# Designing a nanobody against the 13 kDa ribonucleoprotein-associated protein of Eremothecium gossypii

Target sequence: MSSTPNPKAFPLADAALTQQILDVVQQASNMRQLKKGANEATKTLNRGISEFIIMAADCEPIEILLHLPLLCEDKNVPYVFVPSRVALGRACGVSRPVIAASITTNDASAIKSQIYAVKDKIETLLI

Starting nanobody, numbered sequentially along the chain: QVQLQESGGGLVQPGGSLRLSCAASGRIDDDDLESWFRQAPGKEREFVATALWIFGRIFYADSVQGRFTVSRDNAKNTVYLQMNSLKPEDTAVYYCAIFRLGDAADYEAYWGQGTQVTVSS

Predicted starting complex, target first:
Amino acid sequence: MSSTPNPKAFPLADAALTQQILDVVQQASNMRQLKKGANEATKTLNRGISEFIIMAADCEPIEILLHLPLLCEDKNVPYVFVPSRVALGRACGVSRPVIAASITTNDASAIKSQIYAVKDKIETLLI
Amino acid sequence: QVQLQESGGGLVQPGGSLRLSCAASGRIDDDDLESWFRQAPGKEREFVATALWIFGRIFYADSVQGRFTVSRDNAKNTVYLQMNSLKPEDTAVYYCAIFRLGDAADYEAYWGQGTQVTVSS
């Protein structure tokens, strides 16, 4: 029952893409290119420094996240849901759940190509 | 701590209007999400609208877009939901909520007690 995806969590990454996203999130955290939390993610969108936004599909109520897809569309920033806030939290390097995170822009980043590869895949889901 | 109290519910005919109020006690930060939800009998709670005042954005569910408007009165620490062109499908208990989105993983949620809106002929 609790493993059934919320239909409002669109687009939802499949298992393979989820693992790729979580790997990039972990690397971005290590490179200090990650903001975690829905409030921090919102701030990165308004500041124009977000490459893409990750949200957790098992956030309850999910509606506290739903301003983020709308803001992302306004700012032309890709966004995606992964199934588990616990897994997202672990990728972010914290021992508690994370319901949203933002990969931030750094033109000199050592992981820029990896970030853009994931960003391209996310963009195909939003078509 | 934030305490919320809704008011303004009642019985109204289809096509009518109501204005709901959500009075807050306690501190409301500009980067809090001030939201309205509703729940009809036997149904799950449904999103209605949310305002993120610090960015000047208000988001509405598709089912109410163009008919409902959110506003606030900072002097009274009160958020309003103006509901126009009401339909029987809008019949529900309406809740206001504040979501305080932290800089880390979690959020705090504050809910009101709800106010009944009934739309019937």
């Amino acid at each position: 029952m609790s493993s059934t995806p919320n239909p409002k969590a669109f687009p939802l990454a499949d298992a393979a893409l989820t693992q790729q996203i979580l790997d990039v999130v972990q690397q971005a955290s290590n490179m200090r290119q990650l903001k975690k939390g829905a409030n921090e993610a919102t701030k990165t969108l308004n500041r124009g420094i977000s490459e893409f936004i990750i949200m957790a599909a098992d956030c309850e109520p999910i509606e506290i996240l739903l301003h983020l897809p709308l803001l992302c569309e306004d700012k032309n920033v890709p966004y995606v849901f992964v199934p588990s806030r616990v897994a997202l939290g672990r990728a972010c390097g914290v021992s508690r759940p994370v319901i949203a995170a933002s990969i931030t822009t750094n033109d000199a980043s050592a992981i820029k190509s990896q970030i853009y590869a994931v960003k391209d895949k996310i963009e195909t889901l939003l078509i | 701590q934030v305490q919320l109290q809704e008011s303004g519910g009642g019985l109204v005919q289809p096509g009518g209007s109501l204005r709901l109020s959500c009075a807050a006690s306690g501190r409301i930060d500009d980067d809090d999400l001030e939201s309205w939800f509703r729940q009809a009998p036997g149904k799950e709670r449904e999103f209605v609208a949310t305002a993120l005042w610090i960015f000047g954005r208000i988001f509405y569910a598709d089912s109410v877009q163009g008919r409902f408007t959110v506003s606030r009165d900072n002097a009274k620490n009160t958020v309003y939901l103006q509901m126009n062109s009401l339909k029987p499908e809008d019949t529900a208990v309406y809740y206001c909520a504040i979501f305080r989105l932290g800089d880390a993983a979690d959020y705090e949620a504050y809910w009101g007690q709800g106010t009944q809106v009934t739309v019937s002929s």

All structures and outcomes described here are computed predictions, and none is a laboratory measurement.

## CDR3 and the aromatic contacts

Step 1. What do the binder swaps G102→N/A105→G/Y107→Q do?

Prediction: The variant ranks lower than the starting design, which remains the parent, the best design so far. In the parent's CDR3, Y107 hydrogen-bonds to the backbone of target E60 and lies against target P61, I64 and I99, while A105 touches target V98. The variant has no reliable pose. Losing the ring may matter, but no swap is tested alone.

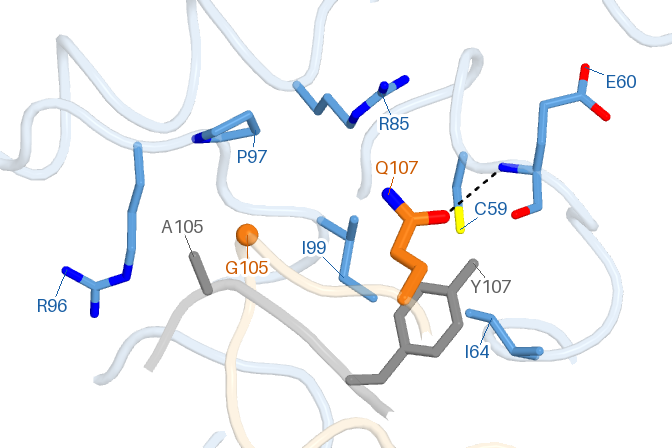
Y107→Q and A105→G near target E60, I64 and I99, with old side chains gray, new ones orange and target residues blue. Only one of the repeated predictions is pictured each time, with dashes for its possible hydrogen bonds; the text counts only contacts that most of the models share.

Step 2. How does F59→G/L101→K/A105→D/Y107→W fare?

Prediction: The set is harmful and is dropped. Binder F59, in CDR2, covers target H67 and L70, and binder L101 rests on target A38 and N39. Removing a ring and placing charges at nonpolar contacts could both be costly, though the model finds no dependable pose to check.

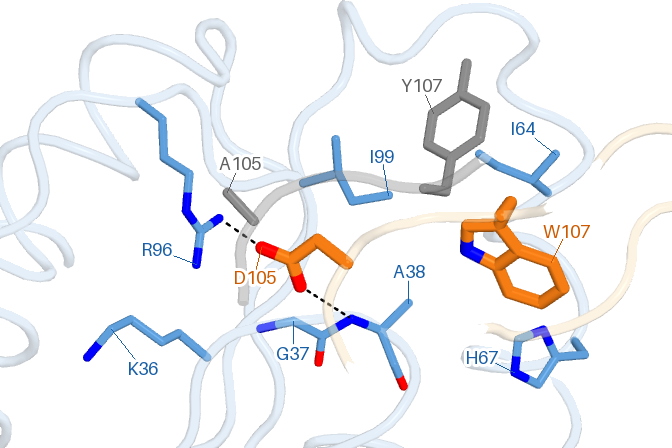
Y107→W and A105→D near target I64, R96 and I99.

Step 3. What follows from D31→Q/F55→N/F99→E/A105→M?

Prediction: The modelled interaction gets weaker, so the parent stays. Binder F55 had lain against target T42 and N46, and binder F99 against target P61 and I64. Glutamate plausibly suits that nonpolar patch poorly, but the variant's placement is too uncertain to assign blame.

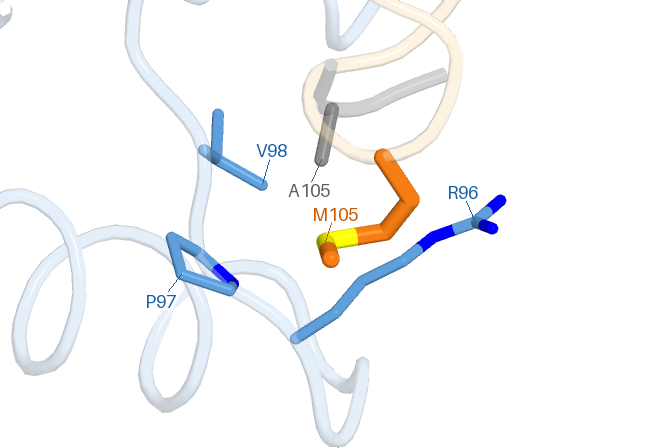
A105→M near target R96, P97 and V98, with the variant laid onto the parent's pose.

Step 4. Where does F55→N/F59→I/L101→H/G102→T rank?

Prediction: It ranks lower and is set aside. Both CDR2 phenylalanines lose their rings, binder position 101 turns more polar, and a branched side chain replaces G102, which skirts target G37 to E40. Reduced nonpolar contact is a possible cause, although again no trustworthy pose emerges.

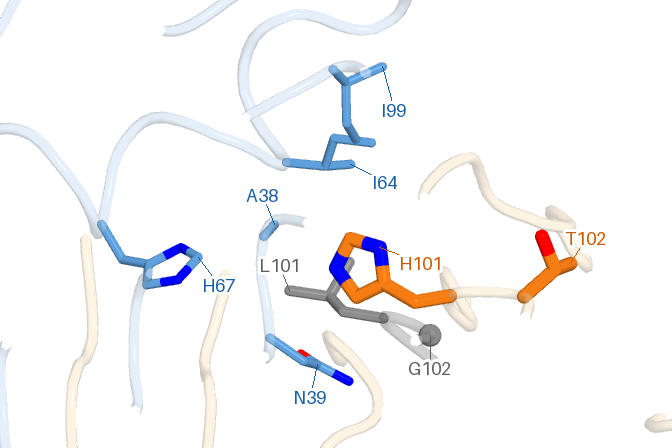
L101→H and G102→T near target A38, N39 and I64.

Step 5. What happens with F99→T/L101→F/G102→A/D106→S?

Prediction: The swaps are harmless but bring no clear gain, and the parent is retained. Binder T99 keeps target I64 but loses P61, while binder F101 touches target A38 and N39 as leucine did. Target R96 gains a hydrogen bond from binder S106 and a salt bridge from binder D103. Gains and losses may cancel.

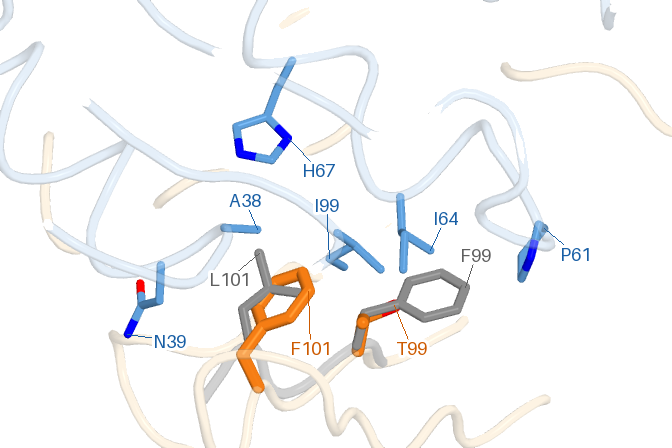
L101→F and F99→T near target A38, N39, P61 and I64.

## CDR2 and CDR3 against the target's helices and loops

Step 6. What is the effect of R57→Y/D106→G?

Prediction: The pair is helpful and gives the new parent. Binder position 57 trades a salt bridge with target D74 for packing against target L71, and binder F59 shifts from target H67 to L66. Binder G106 only grazes target P97. An aromatic ring may serve this leucine-rich helix better than a charge, though the glycine could contribute too.

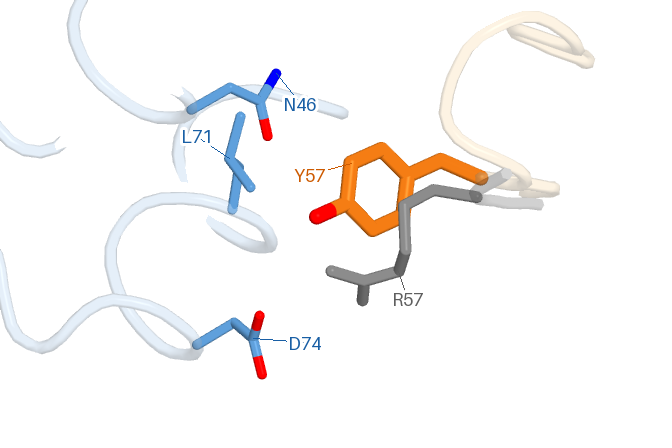
R57→Y near target N46, L71 and D74.

Step 7. How does the parent respond to F55→Q/L101→T/D103→N/Y107→M?

Prediction: The modelled interaction gets much weaker, and the variant is discarded. D103→N removes a negative charge close to target E40, which might seem useful. However, the other swaps replace the side chains covering target T42, N46, A38, N39, I64 and I99. Those losses may dominate, but no convincing pose remains to show it.

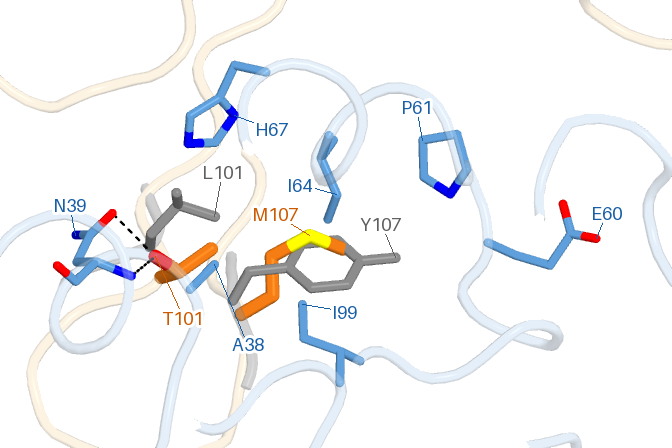
L101→T and Y107→M near target A38, E60, I64 and I99.

Step 8. What comes of F55→Y/L101→F/A105→G?

Prediction: This variant ranks higher and becomes the parent. Binder Y55 still covers target T42 and N46, while binder F101 now reaches target I64 and I99 as well as A38 and N39. Binder G105 exchanges side-chain contact with target V98 for a backbone-to-backbone hydrogen bond with target I99.

Glycine may let the loop approach more closely while phenylalanine fills the space alongside. Each appeared earlier without a gain, in steps 1 and 5, so the accompanying swaps seem to matter.

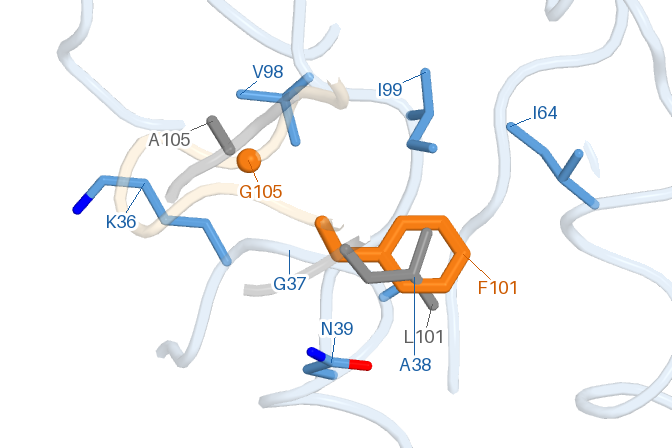
L101→F and A105→G near target A38, N39, I64 and I99.

Step 9. What does L52→E/Y55→S/G105→D/G106→S do?

Prediction: It is very harmful, leaving the parent in place. Binder S55 only brushes the surface tyrosine covered, and binder D105 touches target V98 without the backbone bond to I99. Binder E52 keeps contact with target H67, but binder Y57 and F59 lose it. A new hydrogen bond from binder Y57 to target D74 apparently cannot compensate.

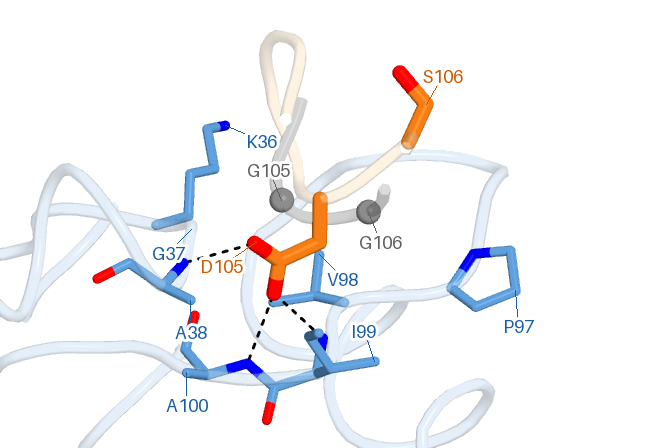
G105→D and G106→S near target P97, V98 and I99.

Step 10. How does Y55→I/G105→N compare?

Prediction: It ranks lower and is not kept. Binder I55 holds target T42 but loses N46, and binder D31 lets go of target N39. Binder N105 lies against target R96 and V98, again without the backbone bond. Alanine and aspartate also lacked that bond, suggesting that a side chain here hinders close approach.

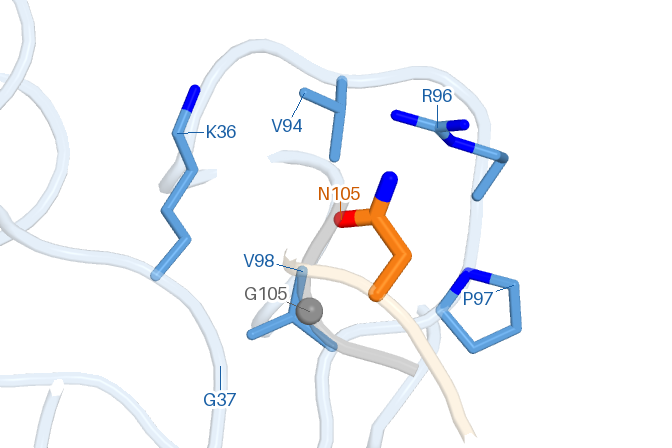
G105→N near target R96, P97 and V98.

## The rim of the interface

Step 11. What changes with D30→S/L52→N/G102→L/A104→S?

Prediction: The modelled interaction gets stronger, and all these swaps carry forward. Binder N52 keeps leucine's contact with target H67 and adds a hydrogen bond to it. Binder F101 also reaches that histidine, while binder Y57 moves from target L71 to L70. Binder S30, L102 and S104 make little or no contact. Better engagement of the histidine is a possible explanation.

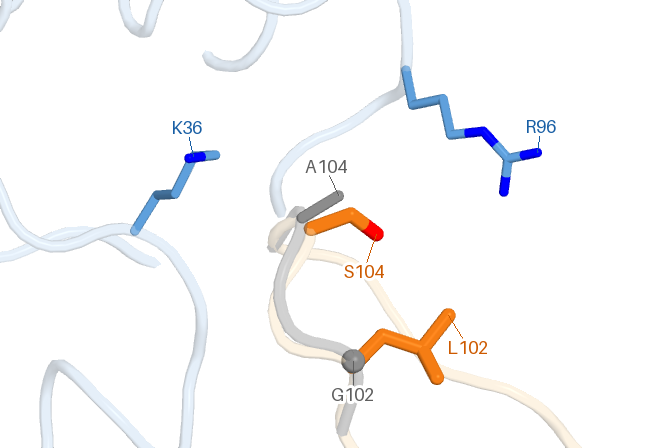
A104→S and G102→L near target K36 and R96.

Step 12. What results from I28→T/L33→A/E34→W/E108→D?

Prediction: The set is helpful and supplies the next parent. In CDR1, A33 touches target I64 as leucine did, while T28 and W34 make no lasting target contact. Binder D108 merely skims target R96. The hydrogen bond from binder N52 to target H67 disappears, as does binder F101's contact there. The contacts do not explain this gain.

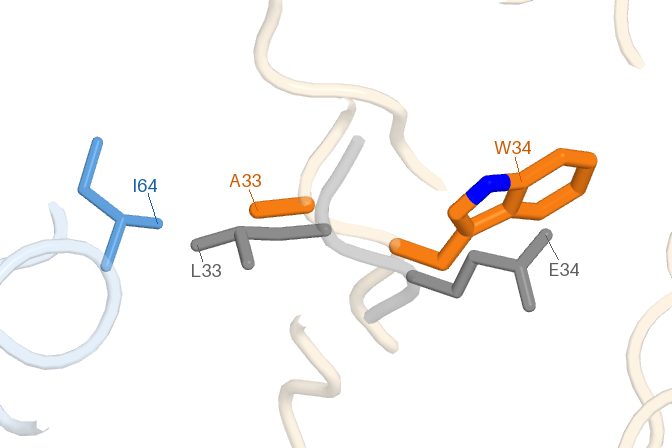
L33→A and E34→W, shown with target I64.

Step 13. How does F99→Y/S104→D turn out?

Prediction: The variant ranks lower, so the parent stands. Binder Y99 preserves the packing on target P61 and I64, and binder D104 turns a glancing contact with target R96 into a salt bridge. The contacts alone do not account for the decline. Shedding water from the new hydroxyl or carboxylate might cost more than it returns.

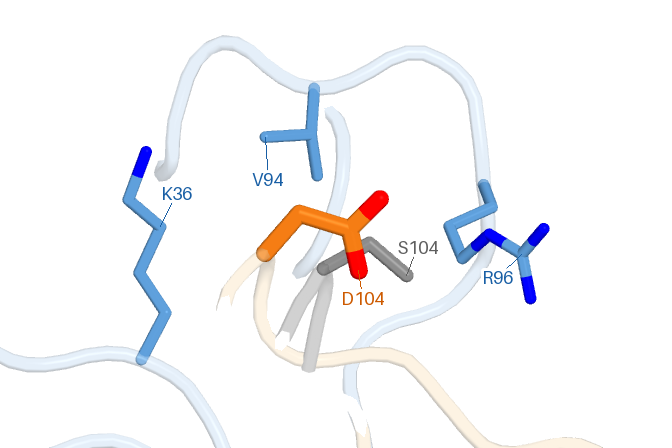
S104→D near target K36, V94 and R96.

## Around the helix bearing target I64 and H67

Step 14. What is the result of F59→N/Y107→F?

Prediction: The pair is harmless, ranking about level with the parent, which is kept. Binder N59 gives up the packing on target L66, H67 and L70. Binder F107 loses the hydrogen bond to target E60 but still covers target I64 and I99. In this background, neither the ring at binder 59 nor the hydroxyl at 107 appears essential.

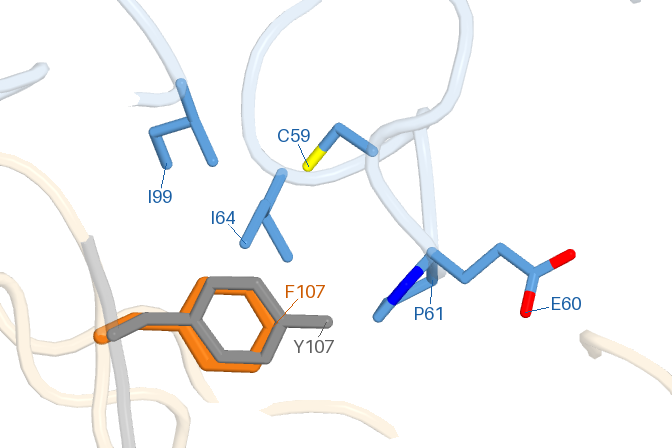
Y107→F near target E60, P61, I64 and I99.

Step 15. Where does A33→V/T50→N/Y57→Q/S104→G leave the design?

Prediction: The modelled interaction gets weaker, and the swaps are dropped. Binder N50 adds a hydrogen bond to the backbone of target E63, and the backbone of binder G104 bonds to target R96. Binder V33 still meets target I64. However, binder Q57 keeps target L70 while losing H67, and binder D31 loses its packing on target N39. The lost packing may outweigh the new bonds.

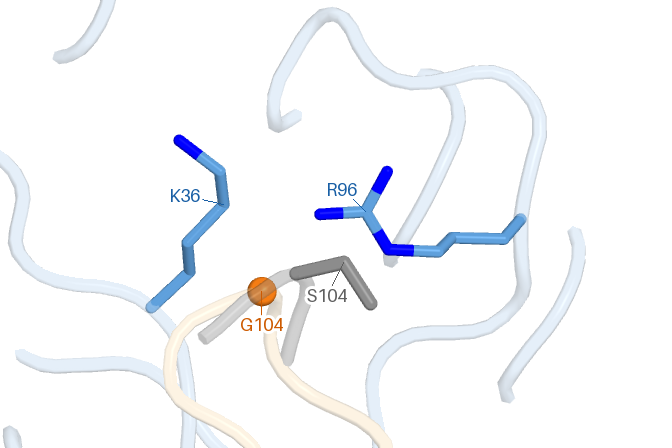
S104→G near target K36 and R96.

## What this target wants

The best design comes from step 12 and also carries the swaps of steps 6, 8 and 11. It ranks far higher than the start, with a confidently predicted interface.

Final nanobody: QVQLQESGGGLVQPGGSLRLSCAASGRTDSDDAWSWFRQAPGKEREFVATANWIYGYIFYADSVQGRFTVSRDNAKNTVYLQMNSLKPEDTAVYYCAIFRFLDSGGYDAYWGQGTQVTVSS

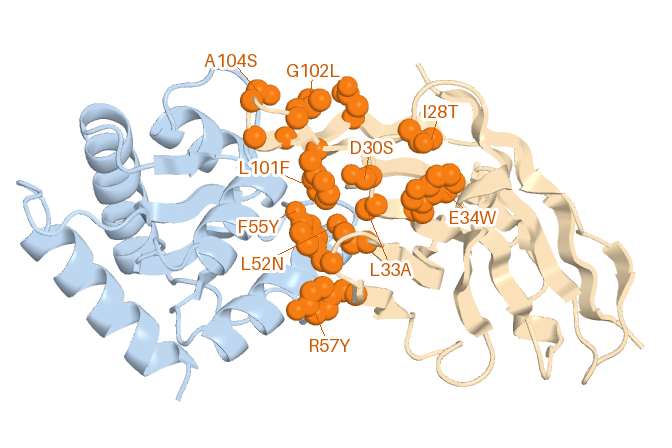
The whole final complex, with the target pale blue, the binder pale orange and side chains that differ from the start as orange spheres.

The predictions favor aromatic CDR3 side chains around target I64. Binder F99 also covers target P61, binder F101 spans to target A38, N39 and I99, and binder Y107 packs against target I99. The ring at 107 seems to matter more than its hydroxyl, and threonine was tolerated at 99 in one combination. Glycine is favored at binder 105, where the backbone bonds to target I99.

In CDR2, the predictions favor tyrosine at 55 against target T42 and at 57 against target H67 and L70. Binder F59 adds packing but appears replaceable. Supporting contacts come from binder D31 on target N39, A33 on target I64, framework F37 on target P61, and F47 and T50 on target E63.

The predictions argue against nonaromatic residues at binder 55, side chains at 105 once the backbone bond has formed, and stripping several packing residues at once. New salt bridges to target R96 came with no gain. Because swaps were always made in groups, these preferences remain inferences.